Minibinder design against a Batrachochytrium dendrobatidis rhodanese domain-containing protein

The binder covered a surface of helices and loops on a rhodanese domain-containing protein from Batrachochytrium dendrobatidis. This surface took in a pair of neighbouring aspartates, a stretch bearing an arginine and a lysine, and the largely hydrophobic C-terminal end of the sequence shown. The starting design was a helical minibinder of 88 residues.

Target sequence: MSFLYAEQNELVCLLKDSSMKPGQDYMVIDVRSDDFAGGHIPGAKNIPSHQFLENLPLQVAQLKHIPKLYFHCALSQVRGPKCATRYMDALTACGEGSMQSVKVLRGGFGAWQENHKNDSDLTVDYDEKVWQLF

Starting binder sequence: MSFVDSIFKEVLLEIKFKVKKGKLKDDEEIREKMFKDVVRYIDEAVDLAIDQNGGDSDDLIEKYDELLEEALANMEKKFKEFIKKIYQ

Predicted structure:
Amino acid sequence: MSFLYAEQNELVCLLKDSSMKPGQDYMVIDVRSDDFAGGHIPGAKNIPSHQFLENLPLQVAQLKHIPKLYFHCALSQVRGPKCATRYMDALTACGEGSMQSVKVLRGGFGAWQENHKNDSDLTVDYDEKVWQLF
Amino acid sequence: MSFVDSIFKEVLLEIKFKVKKGKLKDDEEIREKMFKDVVRYIDEAVDLAIDQNGGDSDDLIEKYDELLEEALANMEKKFKEFIKKIYQ
Repeated sequence: MSFLYAEQNELVCLLKDSSMKPGQDYMVIDVRSDDFAGGHIPGAKNIPSHQFLENLPLQVAQLKHIPKLYFHCALSQVRGPKCATRYMDALTACGEGSMQSVKVLRGGFGAWQENHKNDSDLTVDYDEKVWQLF
Repeated sequence: MSFVDSIFKEVLLEIKFKVKKGKLKDDEEIREKMFKDVVRYIDEAVDLAIDQNGGDSDDLIEKYDELLEEALANMEKKFKEFIKKIYQ
């Protein structure tokens, strides 16, 4: 089963909506490792991809109750898509008829910070020096 | 931007942090890490495509070779650009 991409504005709307609670109505799963230090999306749960993939049944048990999941990494080319796909496979293997929406944030945090680095509702702990290489 | 270019950017961001933490000590270690991680990411991307296709195919094998050839052709250029930037 293939994941869908989410565009940045979909997540912007959730983050700006005070009635939507991260961990209850949606959750951002940030699978970066060492490269997490350059900033992140508020309320994101950082689970490095290798740790996420080590125990997919545990991830499903912890996350299946959240209606909307958004996976990403630095550029959403490899780690994010892999984790999203493996998570969806694990949902199917558990026999769950899930209505859970699982998407990959297009462009990852790299594209996100280009647009949202100065908005404290959308980016926290931003370090511009990290991103000046790119 | 090509898929291979985005792989280089993702790998080099990770390497930048390893260098800052003292985990990679010289240009040789950086070169080796960049090579290994770029190839690994290409392998993983193709493995994901194979899973979604329900198995291997001649088209996927050819795609893997094309991505690897592109990465190898650009490896030295990307390395030199990175080293120049992190030592300035």

All structures and mutation effects described here came from computation, and none was measured in an experiment.

Variant 1. When Ile7Glu and Leu48Trp were introduced into the starting design, predicted binding declined sharply. Binder Ile7, in helix 1, had only grazed target Gln77 and Val78, while Leu48, in helix 2, had rested against target Pro81 and Thr85. The variant could not be placed on the target with confidence. Either the new charge or the bulky indole may have been responsible, and both mutations were dropped.

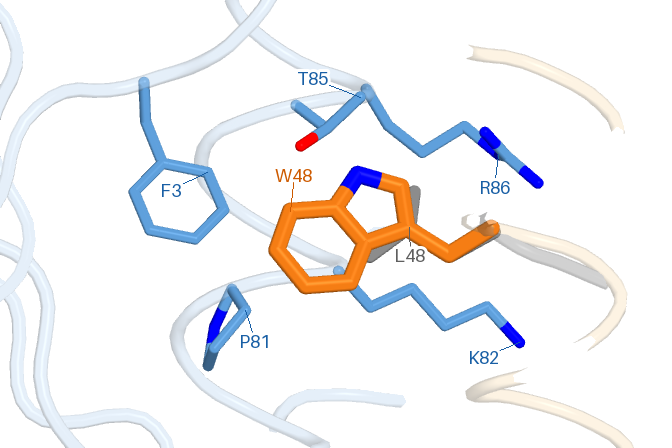
Leu48Trp overlaid on the earlier pose near target Pro81, Lys82 and Thr85, with the old side chain gray, the new one orange and target residues blue. Each close-up shows one of several predicted models, with close polar atoms joined by dashes; the description keeps to bonds found in a majority of the models.

Variant 2. Modelling indicated that Phe17Tyr strengthened the interface. Both rings, projecting from helix 1, lay against target Asp34, Asp35, Ala37 and Val130. Elsewhere, binder Lys18 and Lys23 gained packing with target Asp34, as did binder Leu48 with target Lys82, while binder Lys16 lost a hydrogen bond to the backbone of target Val130. The added hydroxyl plausibly suited this partly polar patch while preserving the ring's fit. This became the best design so far.

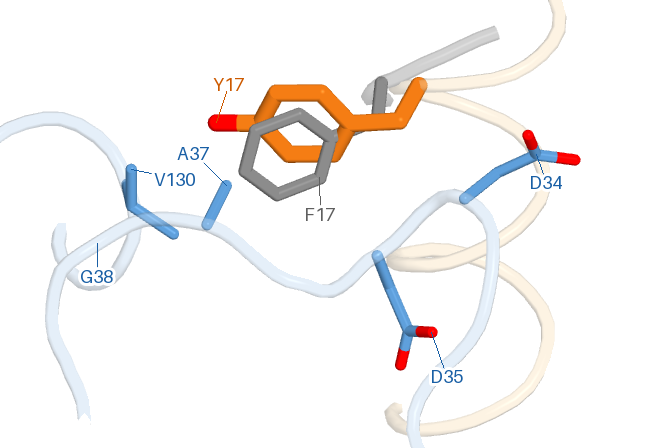
Phe17Tyr with target Asp34, Asp35, Ala37, Gly38 and Val130.

Variant 3. With Glu14Arg, predicted binding deteriorated greatly against the best design so far. The helix 1 glutamate had formed a salt bridge with target Arg79, despite lying near the like-charged Asp35. Arginine found a hydrogen bond to target Ser33 and a salt bridge to Asp34, but put a positive charge beside Arg79, and binder Glu10, Leu13 and Lys18 each lost some packing. The new bonds apparently could not make up for these costs.

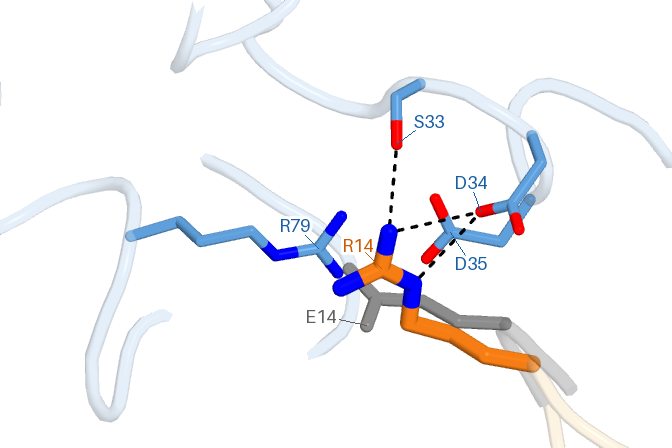
Glu14Arg with target Ser33, Asp34, Asp35 and Arg79.

Variant 4. The variant carrying Glu14Asp and Lys18Tyr was predicted to be a far weaker binder than the best design so far. These helix 1 positions had formed salt bridges with target Arg79 and Asp34, respectively, and no reliable complex emerged once they were changed. Shortening one side chain and removing the other's charge may have disrupted both pairings, though their separate effects could not be told apart here.

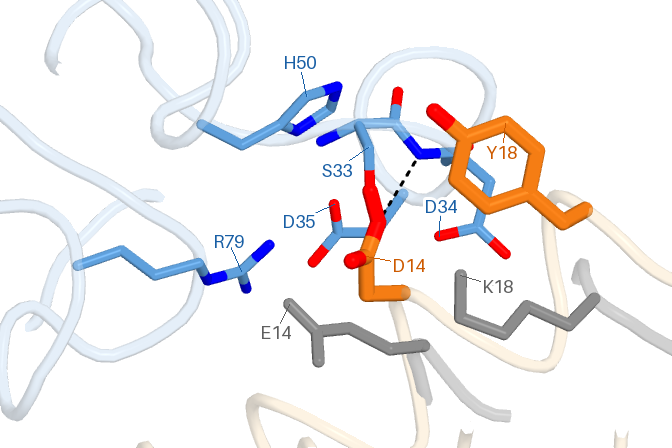
Glu14Asp and Lys18Tyr with target Ser33, Asp34, Asp35, His50 and Arg79.

Variant 5. For predicted binding, Asp51Leu was highly detrimental. Binder Asp51, in helix 2, had made no consistent contact with the target, yet replacing it with a hydrophobic residue left the binder's placement uncertain. The contacts did not explain this result.

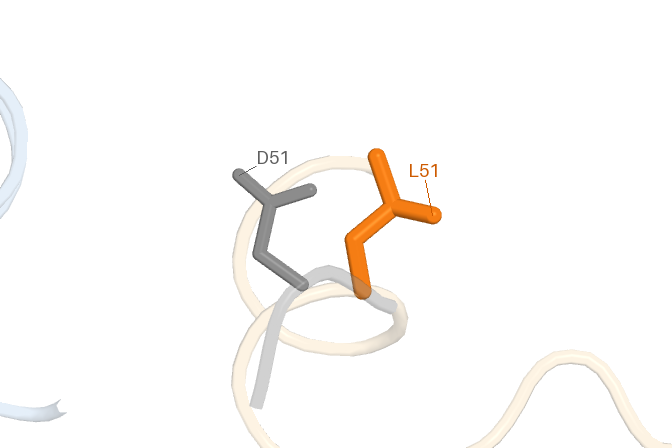
Asp51Leu overlaid on the earlier pose, with no target residue near enough to be drawn.

Variant 6. Leu12Ala, applied to the best design so far, yielded a looser binder in the prediction. The helix 1 leucine had leaned on target Phe134, whereas alanine made no lasting contact. Binder Lys18 and Lys23 also lost their packing against target Asp34, and Lys23 lost its salt bridge there. In this background, trimming the side chain may have altered how the helix sat. Leucine was retained.

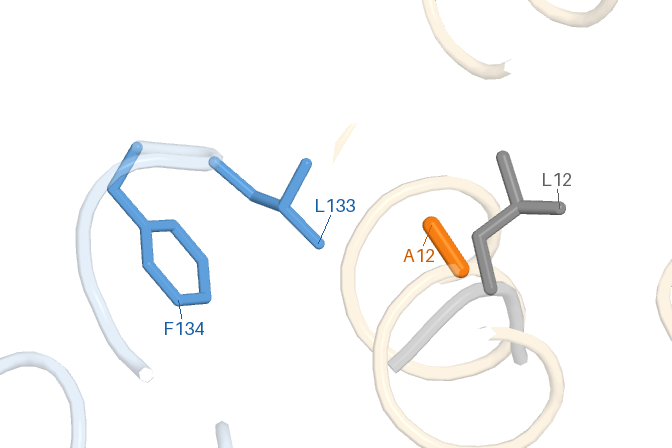
Leu12Ala with target Leu133 and Phe134.

Variant 7. When Leu13Phe was introduced, computed binding fell far below that of the best design so far. Binder Leu13, in helix 1, had nestled against target Asp35, Trp131 and Phe134. With phenylalanine there was no dependable binding arrangement. Although aromatic rings often pack well together, this one may have been too large or rigid for the space.

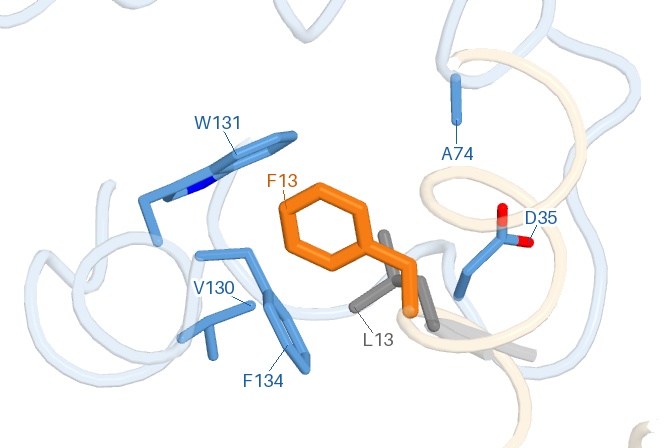
Leu13Phe with target Asp35, Ala74, Val130, Trp131 and Phe134.

Variant 8. The model indicated that Leu13Ser greatly weakened the interface. A small polar side chain replaced the leucine that had met target Trp131 and Phe134, and again the binder could not be positioned confidently. Taken with the phenylalanine result, this suggested that the site needed both hydrophobic character and something close to leucine's size and shape.

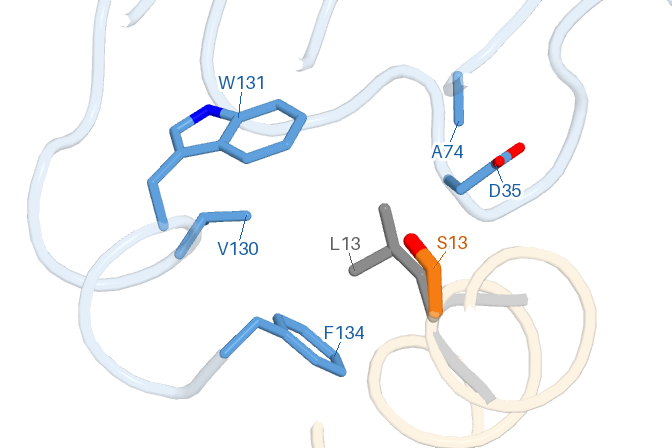
Leu13Ser with target Asp35, Ala74, Val130, Trp131 and Phe134.

Variant 9. With Lys18Ser, expected binding deteriorated relative to the best design so far. The helix 1 lysine had lain along target Asp34 and formed a salt bridge with it. Serine offered only a hydrogen bond to that residue, and binder Leu48 lost contact with target Lys82. A long, positive side chain seemed the better partner for this carboxylate.

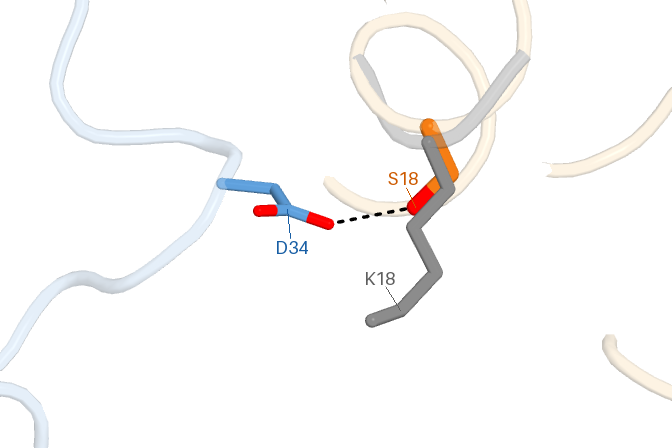
Lys18Ser with target Asp34.

Variant 10. The variant combining Lys9Ile and Tyr41Phe was a weaker predicted binder than the best design so far. In helix 1, isoleucine kept the lysine's contacts with target Leu75 and Phe134. In helix 2, phenylalanine still met target Val78 and Arg79 but lacked the hydroxyl that had hydrogen-bonded to Arg79. Binder Glu14 and Lys16 gained hydrogen bonds, while Leu13, Glu14 and Tyr17 lost packing at target Asp35 or Arg79. The missing hydroxyl was a plausible cause, but neither mutation was tested alone.

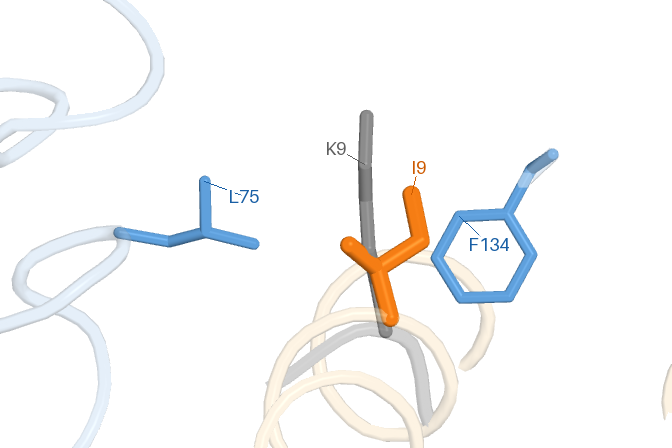
Lys9Ile with target Leu75 and Phe134.

Variant 11. Together, Glu44Asn and Ala45Lys were severely detrimental to modelled binding. In helix 2, Glu44 had formed a salt bridge with target Lys82, and Ala45 had just brushed target Val78. The variant gave no trustworthy pose. Removing an acid and adding a base probably suited the positive surface around target Arg79 and Lys82 poorly, although the loss could not be assigned to either mutation.

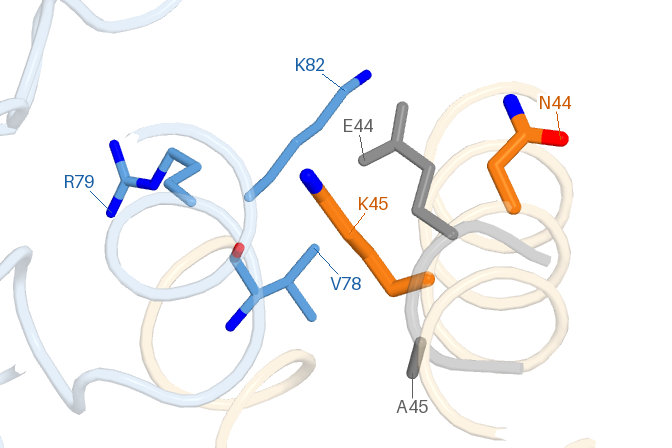
Glu44Asn and Ala45Lys overlaid on the earlier pose, with target Val78, Arg79 and Lys82.

Variant 12. Glu10Val yielded what was predicted to be a much looser binder. The helix 1 glutamate had fitted against target Ala74, Leu75 and Arg79 and formed a salt bridge with the arginine. With valine, the position of the binder was unresolved. A short, branched, uncharged side chain presumably supplied neither the reach nor the charge this site called for.

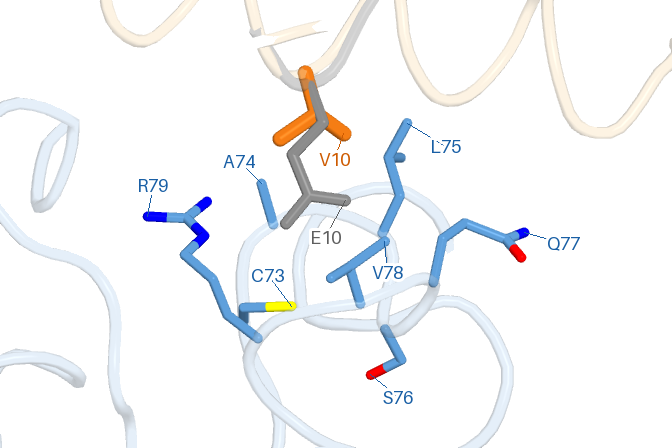
Glu10Val overlaid on the earlier pose, with the target segment from Cys73 to Arg79.

Variant 13. When Leu48Ile was introduced into the best design so far, predicted binding improved. This helix 2 position kept its contacts with target Pro81 and Lys82 and exchanged target Thr85 for target Phe3. Binder Gln52 also settled against that phenylalanine and hydrogen-bonded to its backbone, while binder Lys16 gained contact with target Phe134. Moving the side chain's branch point may have let helix 2 sit more snugly. The mutation was carried forward with Phe17Tyr.

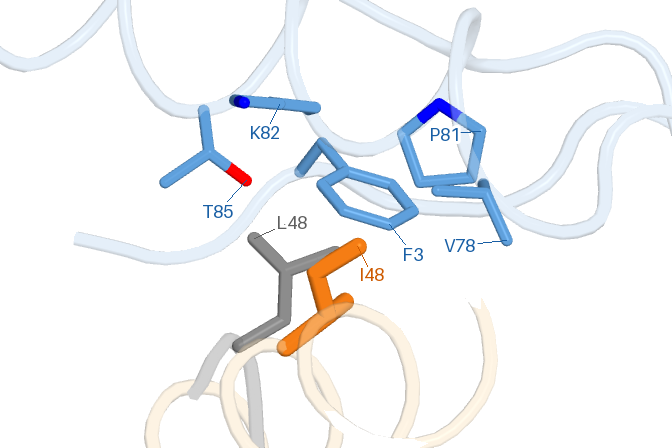
Leu48Ile with target Phe3, Val78, Pro81, Lys82 and Thr85.

Variant 14. According to the model, Glu14Asp on its own weakened the interface severely. Binder Glu14 had touched target Asp35 and paired with Arg79, but the aspartate variant had no well-defined bound position. Because the charge was unchanged, length appeared to matter. A shorter acid might have struggled to reach Arg79 while still being repelled by Asp35.

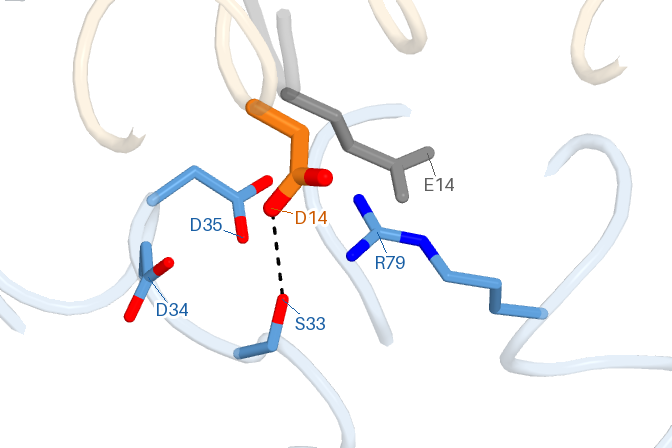
Glu14Asp with target Ser33, Asp34, Asp35 and Arg79.

Variant 15. With Tyr41Met, computed binding deteriorated steeply against the best design so far. The helix 2 tyrosine had covered target Val78 and Arg79, whereas methionine reached only Val78. Binder Glu10 also lost packing with target Leu75, and binder Glu14 with target Arg79. The flat ring may have supported the arginine among its acidic partners in a way that a flexible chain could not.

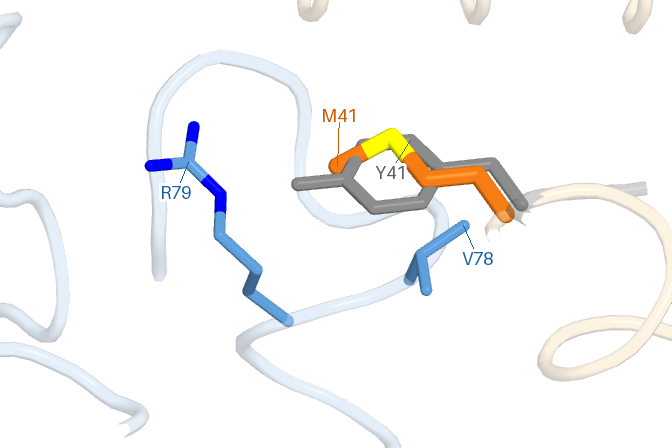
Tyr41Met with target Val78 and Arg79.

Variant 16. The variant with Leu12Ala and Lys16Tyr was a stronger predicted binder than the best design so far. In helix 1, Tyr16 kept the lysine's contacts with target Leu133 and Phe134 and added Val130, and this time Ala12 stayed in touch with Phe134. Binder Glu14 gained a hydrogen bond to target Ser33, and binder Tyr17 gained one to the backbone of target Gly38, although binder Ser6 and Leu13 lost some packing. The new ring probably suited the hydrophobic patch, perhaps with alanine making room one turn away, but Lys16Tyr was never tested alone. Both mutations were kept.

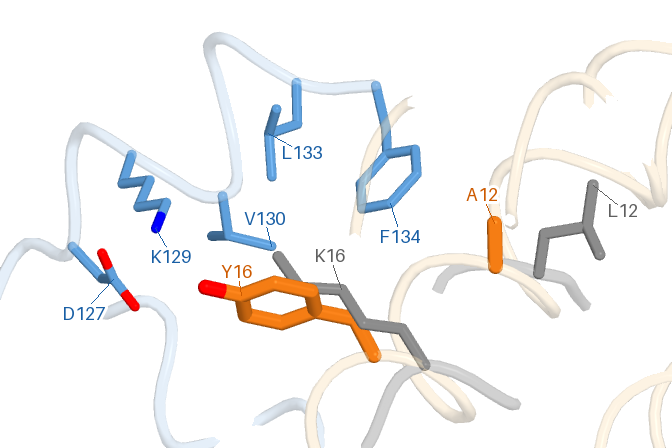
Leu12Ala and Lys16Tyr with target Asp127, Lys129, Val130, Leu133 and Phe134.

Variant 17. Asp51Leu, tried again on the new background, was roughly neutral for predicted binding. The aspartate had no persistent target contact, and leucine only skimmed target Thr85, so the mutation was not adopted. The contrast with variant 5 showed that a mutation's computed effect could depend heavily on the rest of the binder.

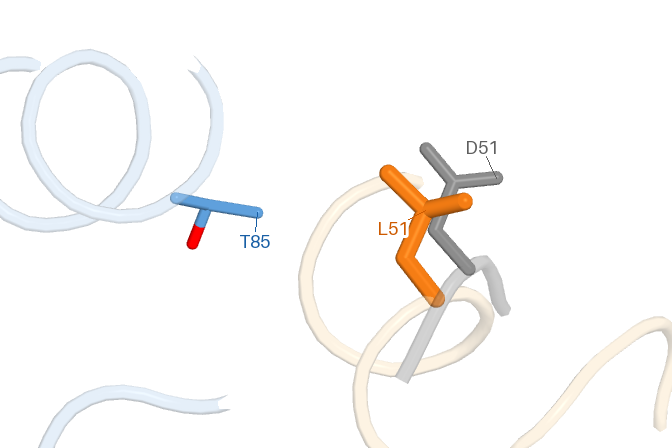
Asp51Leu with target Thr85.

Variant 18. Tyr17Val and Tyr41Asn, applied together, yielded a far looser binder in the model. Binder Tyr17 had spanned target Asp34, Asp35, Ala37, Gly38 and Val130, with hydrogen bonds to Asp127 and the Gly38 backbone, while valine touched only Asp34. Binder Asn41 kept target Val78 but lost both the packing and the hydrogen bond with Arg79. Each smaller side chain gave up contacts, so both may have contributed, and the tyrosines stayed.

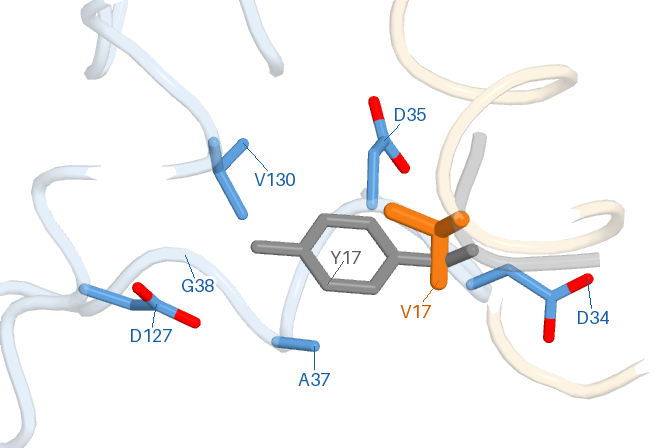
Tyr17Val with target Asp34, Asp35, Ala37, Gly38, Asp127 and Val130.

The best design overall was variant 16, carrying Leu12Ala, Lys16Tyr, Phe17Tyr and Leu48Ile. It was predicted to bind far better than the starting design, and its interface was modelled with confidence.

Final binder sequence: MSFVDSIFKEVALEIYYKVKKGKLKDDEEIREKMFKDVVRYIDEAVDIAIDQNGGDSDDLIEKYDELLEEALANMEKKFKEFIKKIYQ

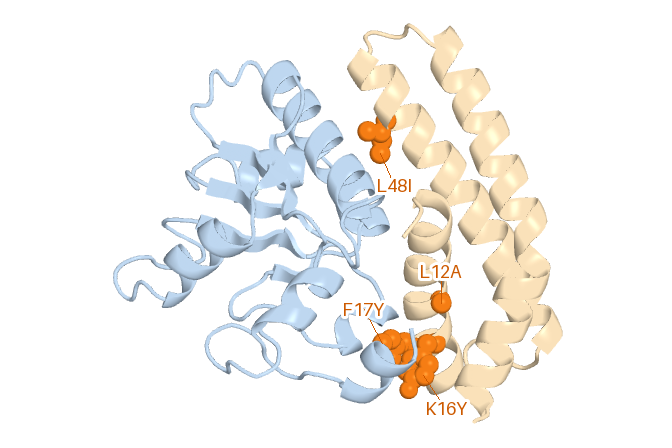
The final complex, with the target pale blue, the binder pale orange and side chains that differ from the start shown as orange spheres.

The predictions favored a binder that surrounded target Arg79 with glutamates at positions 10 and 14 and a tyrosine at 41. On either side, they favored complementary charges, with binder Lys18 facing target Asp34 and, on the evidence of a double mutation only, binder Glu44 facing target Lys82. The target's hydrophobic C-terminal patch was best matched by leucine at binder position 13 and by Tyr16 combined with Ala12. Tyrosine was preferred at position 17, where it could offer both a ring and hydrogen bonds, and isoleucine at 48, against target Pro81 and Lys82.

The predictions argued against shortening the acid or reversing the charge at binder position 14, placing valine at 10 or serine at 18, making 13 aromatic or small and polar, giving up the ring at 41, and trimming 12 on its own. They also suggested, less directly, avoiding added positive charge on helix 2 where it faced the target's basic residues.